User: How can a minibinder grip a site where aromatic and aliphatic side chains lie among acids, arginines and backbone groups that can hydrogen-bond? The target is a bacterial DUF4440 domain-containing protein.

Target sequence: MTAPQSDRGTGEREQFLRWLEGTLHAAELALHDGDAEPRRALWSRQEPVSVLGAWRTAIGQEEVGALFTDLGRSFSECTSYSFELLAYDVVGDMAYTAGLEHTSTSVDGEPRTYTLRATQVYRREDGAWRVVHRHGDTVVVEPAATPVSPPEWAATTTGGGSA

Starting binder, 79 residues: SDEDDPDLTPAQRLRLRQRRQLNREENARQREMLAQARAELRRLEAAGPSPAGEAAKARIRDMIFFLIVGFFPPPALQQ

The two are predicted to dock like this:
């Protein structure tokens, strides 16, 4: 067997996708069923790490760890979780995914079914993939006919919309 | 931490420290809001059923969901 660099690159992408669909997927199931430790264990131990949500920003190991602790305490009774991969790439020791997370679980005991848009960035560290960044947000900004201006629709409490 | 990154200028580091402090304050406010929402829900549950109480509980459950999952943004923060 002689593997040109292109064959090796193909193998790396396949390995990443298998890790995504196996190890990461299992950690997501566990999180949404109330066990955040598998998800926390997949995060980089280096700095910085970060999470952006719709209104929540966590920067650094302490804040990201606290976020997953909060999520694990709130989630229970997961009945389904899937990640619909829309885009990805693997370049050297870096990778990203962008897609839709479709979840049915309970939040503080209330059943919810929802979809988030999620982008995650990964780095290979000591031979293993780790998450270094996540941005998760609601699926849809309502396609409004009204022009969007950050001050106008973001500045009101009347529900004038905020992207 | 990026607050100590030697590749940043002193002005960039100062700006990042300031932004990080504002973010920590906002995170604390969000945690306080969540704790208050959970406490109010428990109070209403202990008070027993009433039409006004049921409507209030439903709104609070939705707010808790938003605060946990970030499903929709607060009205004042769409920047």
């Amino acid at each position: 067997m002689t593997a040109p660099q292109s064959d090796r690159g193909t193998g790396e992408r396949e390995q990443f996708l298998r890790w995504l669909e196996g190890t990461l997927h299992a950690a997501e199931l566990a999180l949404h069923d109330g066990d955040a430790e598998p998800r926390r264990a997949l995060w980089s131990r280096q700095e910085p790490v970060s999470v952006l949500g719709a209104w929540r920003t966590a920067i650094g190991q302490e804040e990201v760890g606290a976020l997953f602790t909060d999520l694990g305490r709130s989630f229970s009774e997961c009945t389904s979780y899937s990640f619909e991969l829309l885009a990805y790439d693997v370049v050297g020791d870096m990778a990203y995914t962008a897609g839709l997370e479709h979840t049915s679980t309970s939040v503080d005991g209330e059943p919810r079914t929802y979809t988030l848009r999620a982008t995650q960035v990964y780095r290979r560290e000591d031979g293993a993939w780790r998450v270094v960044h996540r941005h998760g947000d609601t699926v849809v900004v309502e396609p409004a006919a009204t022009p969007v201006s950050p001050p106008e629709w973001a500045a009101t409490t009347t529900g004038g919309g905020s992207a | 931490s990026d607050e100590d990154d030697p590749d940043l200028t002193p002005a960039q580091r100062l700006r990042l420290r300031q932004r990080r402090q504002l973010n920590r304050e906002e995170n604390a406010r969000q945690r306080e809001m969540l704790a208050q929402a959970r406490a109010e829900l428990r109070r209403l549950e202990a008070a027993g059923p009433s039409p006004a109480g049921e409507a209030a509980k439903a709104r609070i459950r939705d707010m808790i969901f938003f605060l946990i999952v970030g499903f929709f943004p607060p009205p004042a923060l769409q920047q």

Advisor: It has to cover oily surface without stranding polar groups. Every structure and outcome here is computed, and nothing is measured. Each candidate is compared with the baseline, the best design so far. Residues are the binder's unless I call them the target's.

User: If I order I64F/I68V/A76W/L77T, should I expect better or worse binding?

Advisor: Far worse, by prediction. In helix 2, F64 still meets target D108, and V68 adds target F75. But the binder shifts, parting F65 from target V107 and V69 from target F75. The loop mutations make no lasting contact, and no single culprit emerges.

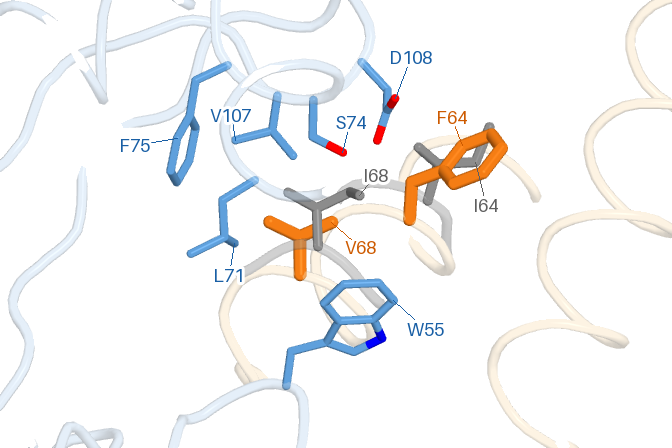
I68V/I64F, old side chains gray and new orange, with target W55, L71, S74, F75, V107 and D108 in blue. These views use one predicted model apiece and draw its polar contacts as dashes; the discussion ignores those that don't recur across predictions.

User: Would swapping in R61Q/P73H be an upgrade?

Advisor: No, a predicted wash. Q61 trades a salt bridge with target E110 for a hydrogen bond and keeps its backbone bond to target R112, so the charge may be dispensable. Loop position 73 stays unengaged.

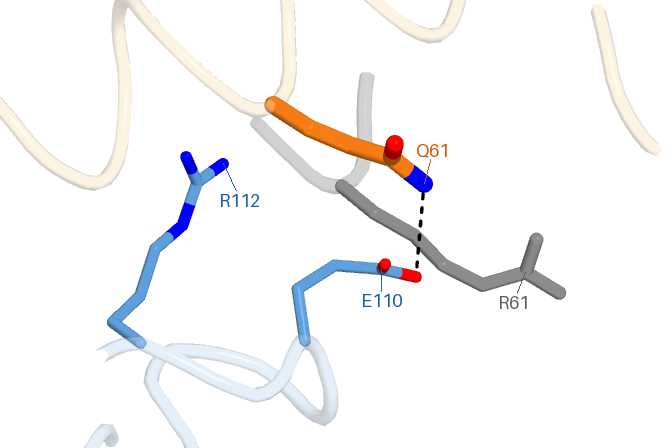
R61Q beside target E110 and R112.

User: Does N23H/V69Q/F71I/Q78D help or hurt?

Advisor: It hurts predicted binding badly. In helix 1, H23 loses hydrogen bonds to target T57 and E63. Q69 brings a polar amide against target F75 and Y114 and leaves target L116, perhaps outweighing the wider contacts of I71.

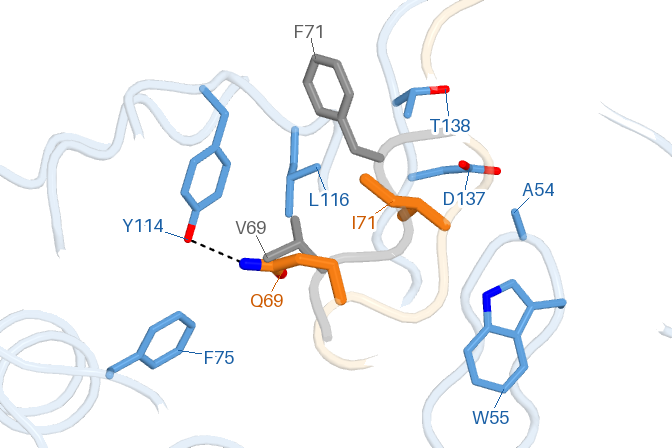
F71I/V69Q near target W55, F75, Y114, L116 and T138, with the old binder overlaid on the new pose.

User: Is R20V/R24Y/F66I/Q79I better or worse than the baseline?

Advisor: Much worse; computed binding drops. R20 in helix 1 lies against target I59 and hydrogen-bonds to its backbone. Valine does neither, plausibly for lack of reach, and I66 loses a faint contact with target W55.

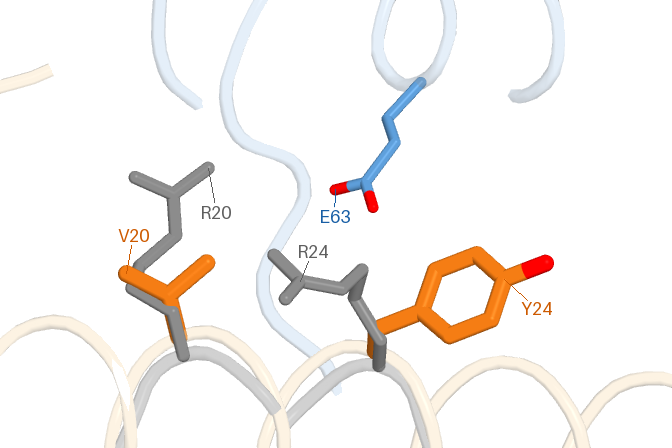
R20V/R24Y with target E63, the old binder superimposed on the new pose.

User: Suppose someone swaps in N23R/D62Y/F65Y/L67A. An upgrade?

Advisor: No, a predicted downgrade. Y62 gives up the salt bridge to target R112, R23 loses asparagine's hydrogen bonds, and Y65 retains only target R112. A new backbone bond from A67 to target W55 apparently cannot compensate.

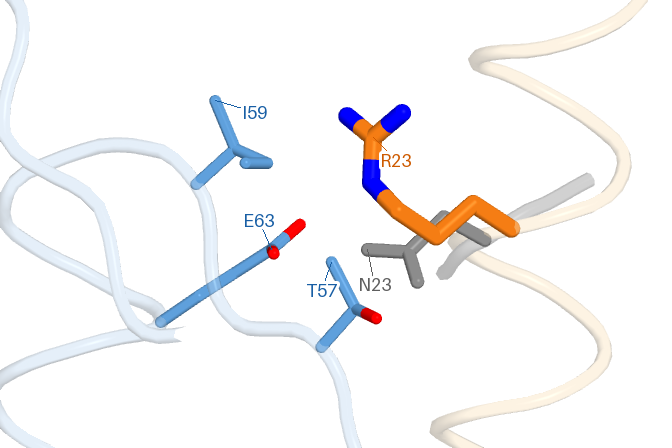
N23R among target T57, I59 and E63.

User: Does N23Y/D62Y/F65D/P75Y help or hurt?

Advisor: It hurts severely in the prediction. The binder cannot be placed reliably, so its new contacts are unknown. Removing both the D62 salt bridge and the F65 ring, which covers target V107, R112 and Y114, is a plausible cause.

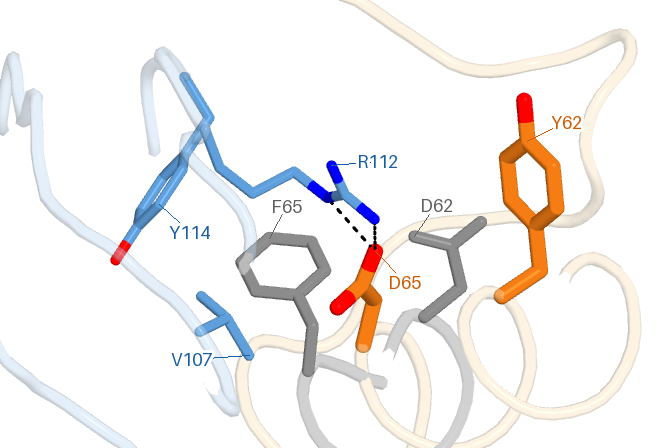
F65D/D62Y with target V107, R112 and Y114.

User: Would Q30E/I64T bind better or worse?

Advisor: Worse; expected binding falls, although E30 gains a salt bridge to target R56. The smaller T64 only grazes target D108, and V69 leaves target L116, so lost packing may outweigh the new charge pair.

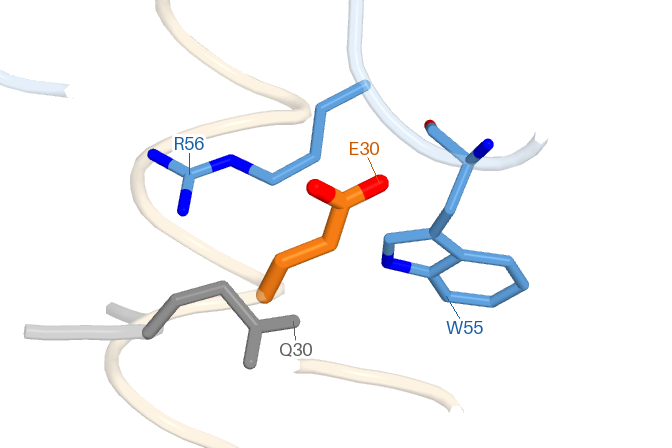
Q30E beside target W55 and R56.

User: Would N27K/P73Q be a step up?

Advisor: No, a modelled step down. K27 loses asparagine's hydrogen bond to the target T57 backbone, and nearby N23 loses its bonds too. Lysine seems a poor substitute for a short amide against this strand. Q73 merely brushes target A54 and W55.

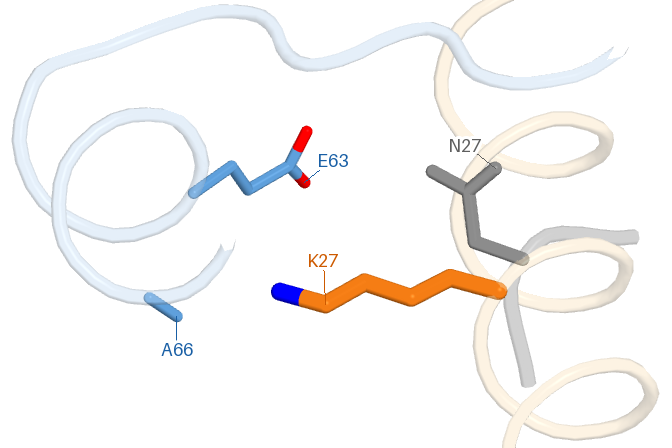
N27K near target E63 and A66, with the old binder overlaid on the new pose.

User: R20I/V69E/F71W/P75N: help or harm?

Advisor: Great harm is predicted, with no trustworthy pose to explain it. Possibly E69 puts a charge into the oily patch of target F75, Y114 and L116, while I20 cannot supply arginine's side-chain hydrogen bond.

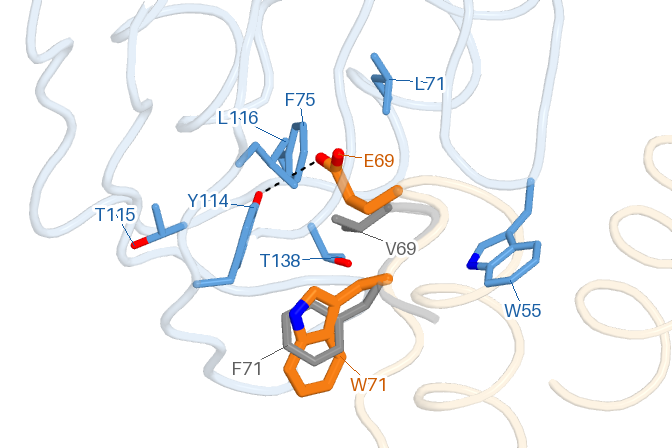
F71W/V69E with target W55, F75, Y114, L116 and T138.

User: I'm considering ordering F71M/F72K. Better or worse?

Advisor: Better; predicted binding improves, and this becomes the baseline. In the loop, F71 meets only target T138, whereas M71 also reaches target Y114 and L116 and makes a backbone hydrogen bond to target W55. G70 gains a backbone bond with target A54, which K72 skims. Flexible methionine may seat the loop better, though neither mutation is tested alone.

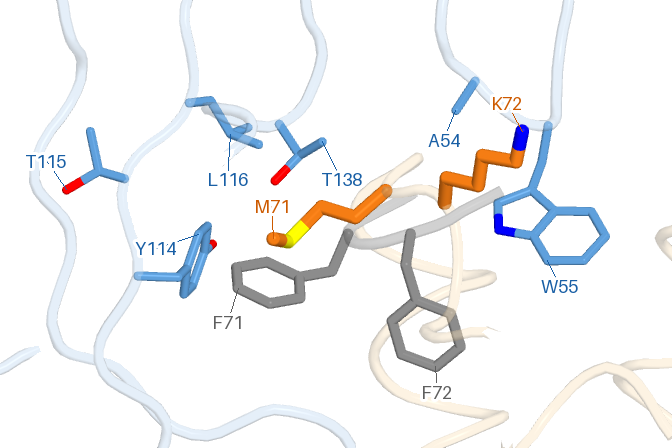
F71M/F72K among target A54, W55, Y114, L116 and T138.

User: Is swapping in E26Q/Q30S/R61K/F65Y an upgrade?

Advisor: Yes, a computed upgrade, and all four mutations carry forward. S30 hydrogen-bonds to target W55, which Q26 now lightly touches. K61 preserves the salt bridge to target E110, while Y65 keeps target R112 and Y114 but loses target V107. These modest changes don't clearly explain the gain.

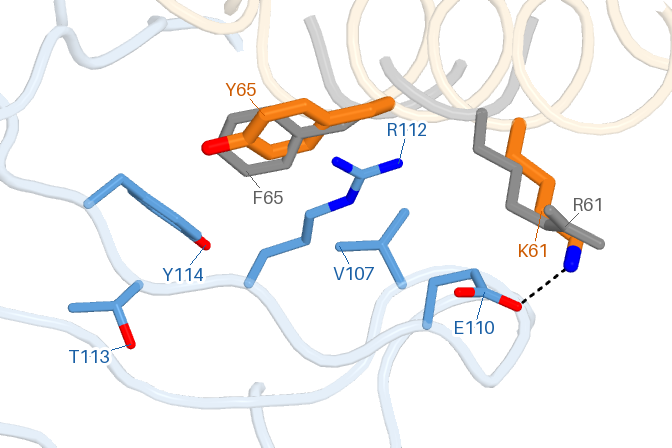
F65Y/R61K with target V107, E110, R112 and Y114.

User: Does R24Q/L67N/M71L/P74A help or hurt?

Advisor: It hurts modelled binding. N67 sets a polar amide against target W55, whose ring probably prefers leucine, and R31 loses its salt bridge to target D70. L71 actually adds contacts, so the blame is uncertain.

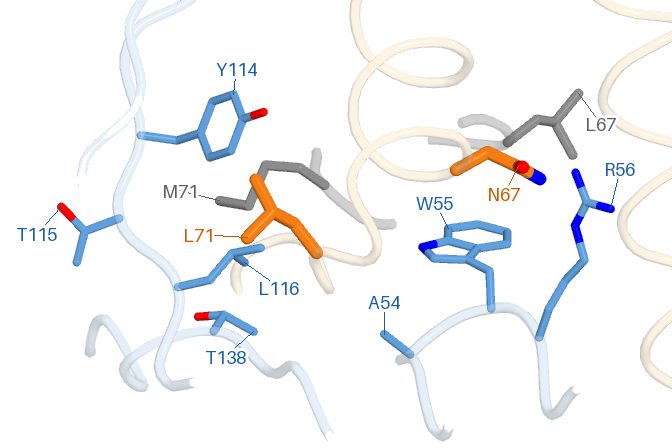
M71L/L67N near target W55, R56, L116 and T138.

User: Is R38H/I64K/Y65V/M71T a better or worse one to order?

Advisor: Far worse, as predicted, and no dependable pose emerges. In the baseline, R38 and I64 engage target D108, and Y65 covers target R112 and Y114. Disturbing these neighbouring contacts together may be too much.

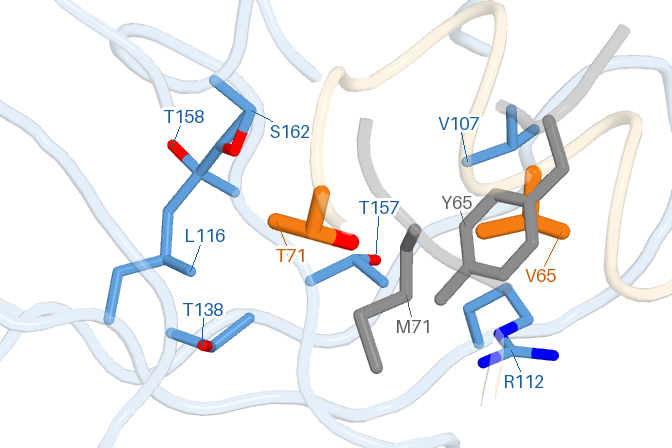
M71T/Y65V with target V107, R112, L116 and T138.

User: Suppose D2T/N23D/R31D/I68V goes in. An improvement?

Advisor: Yes, a predicted improvement, and the new baseline. R31 pairs with target D70 but sits near the like charge of target R56; D31 forms a salt bridge with that arginine instead. Turning repulsion into attraction may explain the gain, though the mutations arrive together. D23 still rests on target T57 without the hydrogen bond, and V68 keeps target S74 and V107.

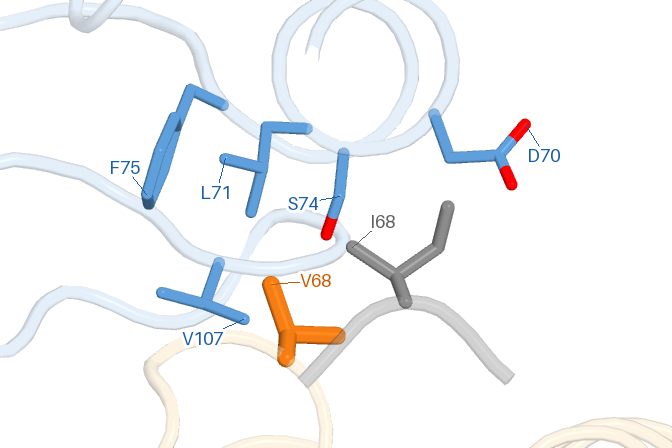
I68V among target D70, L71, S74, F75 and V107.

User: Does E25Q/Y65F/F66Y/K72F help or hurt?

Advisor: Neither, by prediction, so the baseline stays. F65 regains target V107. Positions 66 and 72 keep their backbone bonds to target W55 and T138 respectively, which may be why they tolerate different side chains.

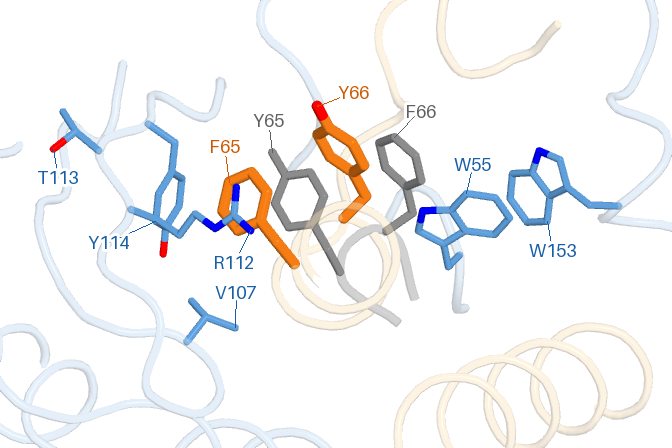
Y65F/F66Y near target W55, V107, R112, Y114 and W153.

User: Would D62T/V69F/A76L/L77M bind better or worse?

Advisor: Much worse; predicted binding drops sharply. T62 loses the salt bridge to target R112. Bulky F69 leaves target L116 for target F75 and V107, and hydrogen bonds from S30, F66 and M71 to target W55 disappear. The ring may push the binder out of position.

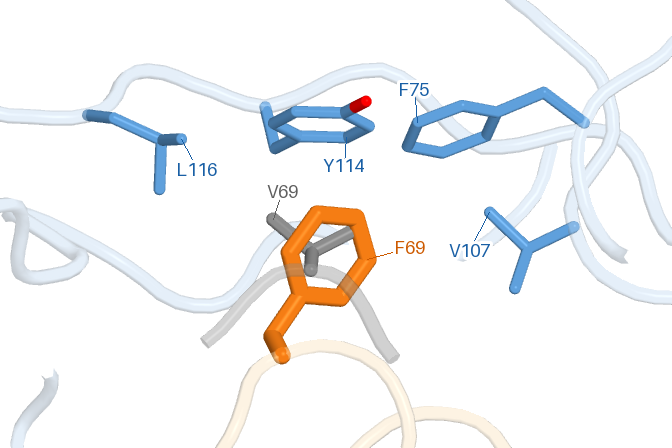
V69F among target F75, V107, Y114 and L116.

User: Would D23S/M71F/P74Y/L77I be an upgrade?

Advisor: No, an expected downgrade. S23 still lies on target T57, F71 keeps methionine's partners, and neither Y74 nor I77 holds the target. The pose moves, but the contacts don't explain the loss.

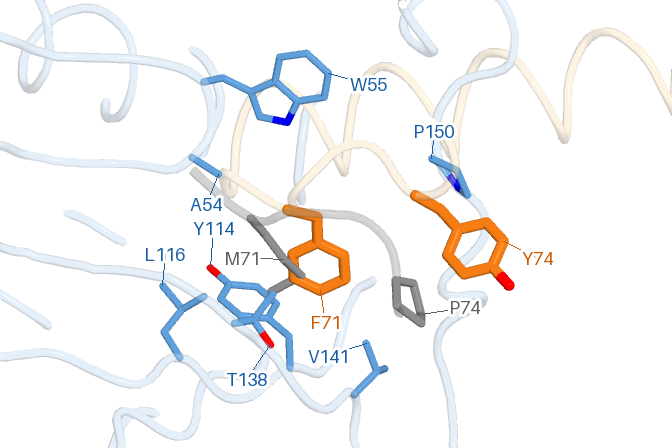
M71F/P74Y with target W55, Y114, L116, T138 and P150.

User: Which design is best overall?

Advisor: The one carrying D2T/N23D/E26Q/Q30S/R31D/R61K/F65Y/I68V/F71M/F72K. It is predicted to bind far better than the start, with a confidently modelled interface.

Its sequence: STEDDPDLTPAQRLRLRQRRQLDREQNARSDEMLAQARAELRRLEAAGPSPAGEAAKARIKDMIYFLVVGMKPPPALQQ

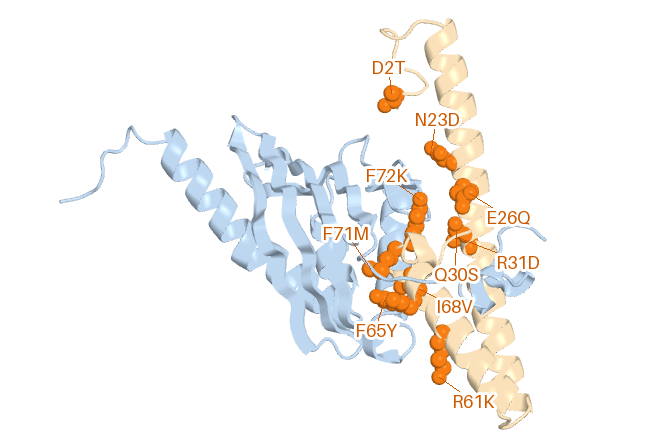
The final complex, target pale blue and binder pale orange, with side chains that differ from the start as orange spheres.

User: What does this target want from a binder?

Advisor: The predictions favor a hydrophobic centre bordered by matched charges, though grouped mutations make each preference an inference. The centre takes isoleucine at 64, an aromatic ring at 65, compact aliphatic side chains at 68 and 69, and methionine at 71 reaching target Y114, L116 and T138. S30, M33, M63 and L67 gather around target W55.

At the edges, they favor acids at 31 and 62 facing target R56 and R112, arginine at 38 facing target D108, and a base or amide at 61 facing target E110. Long R20 and the N27 amide follow the target strand at I59 and T57.

They disfavor candidates with polar or bulky residues at 69, large ones at 23, short aliphatic ones at 20, no ring at 65 or no acid at 62.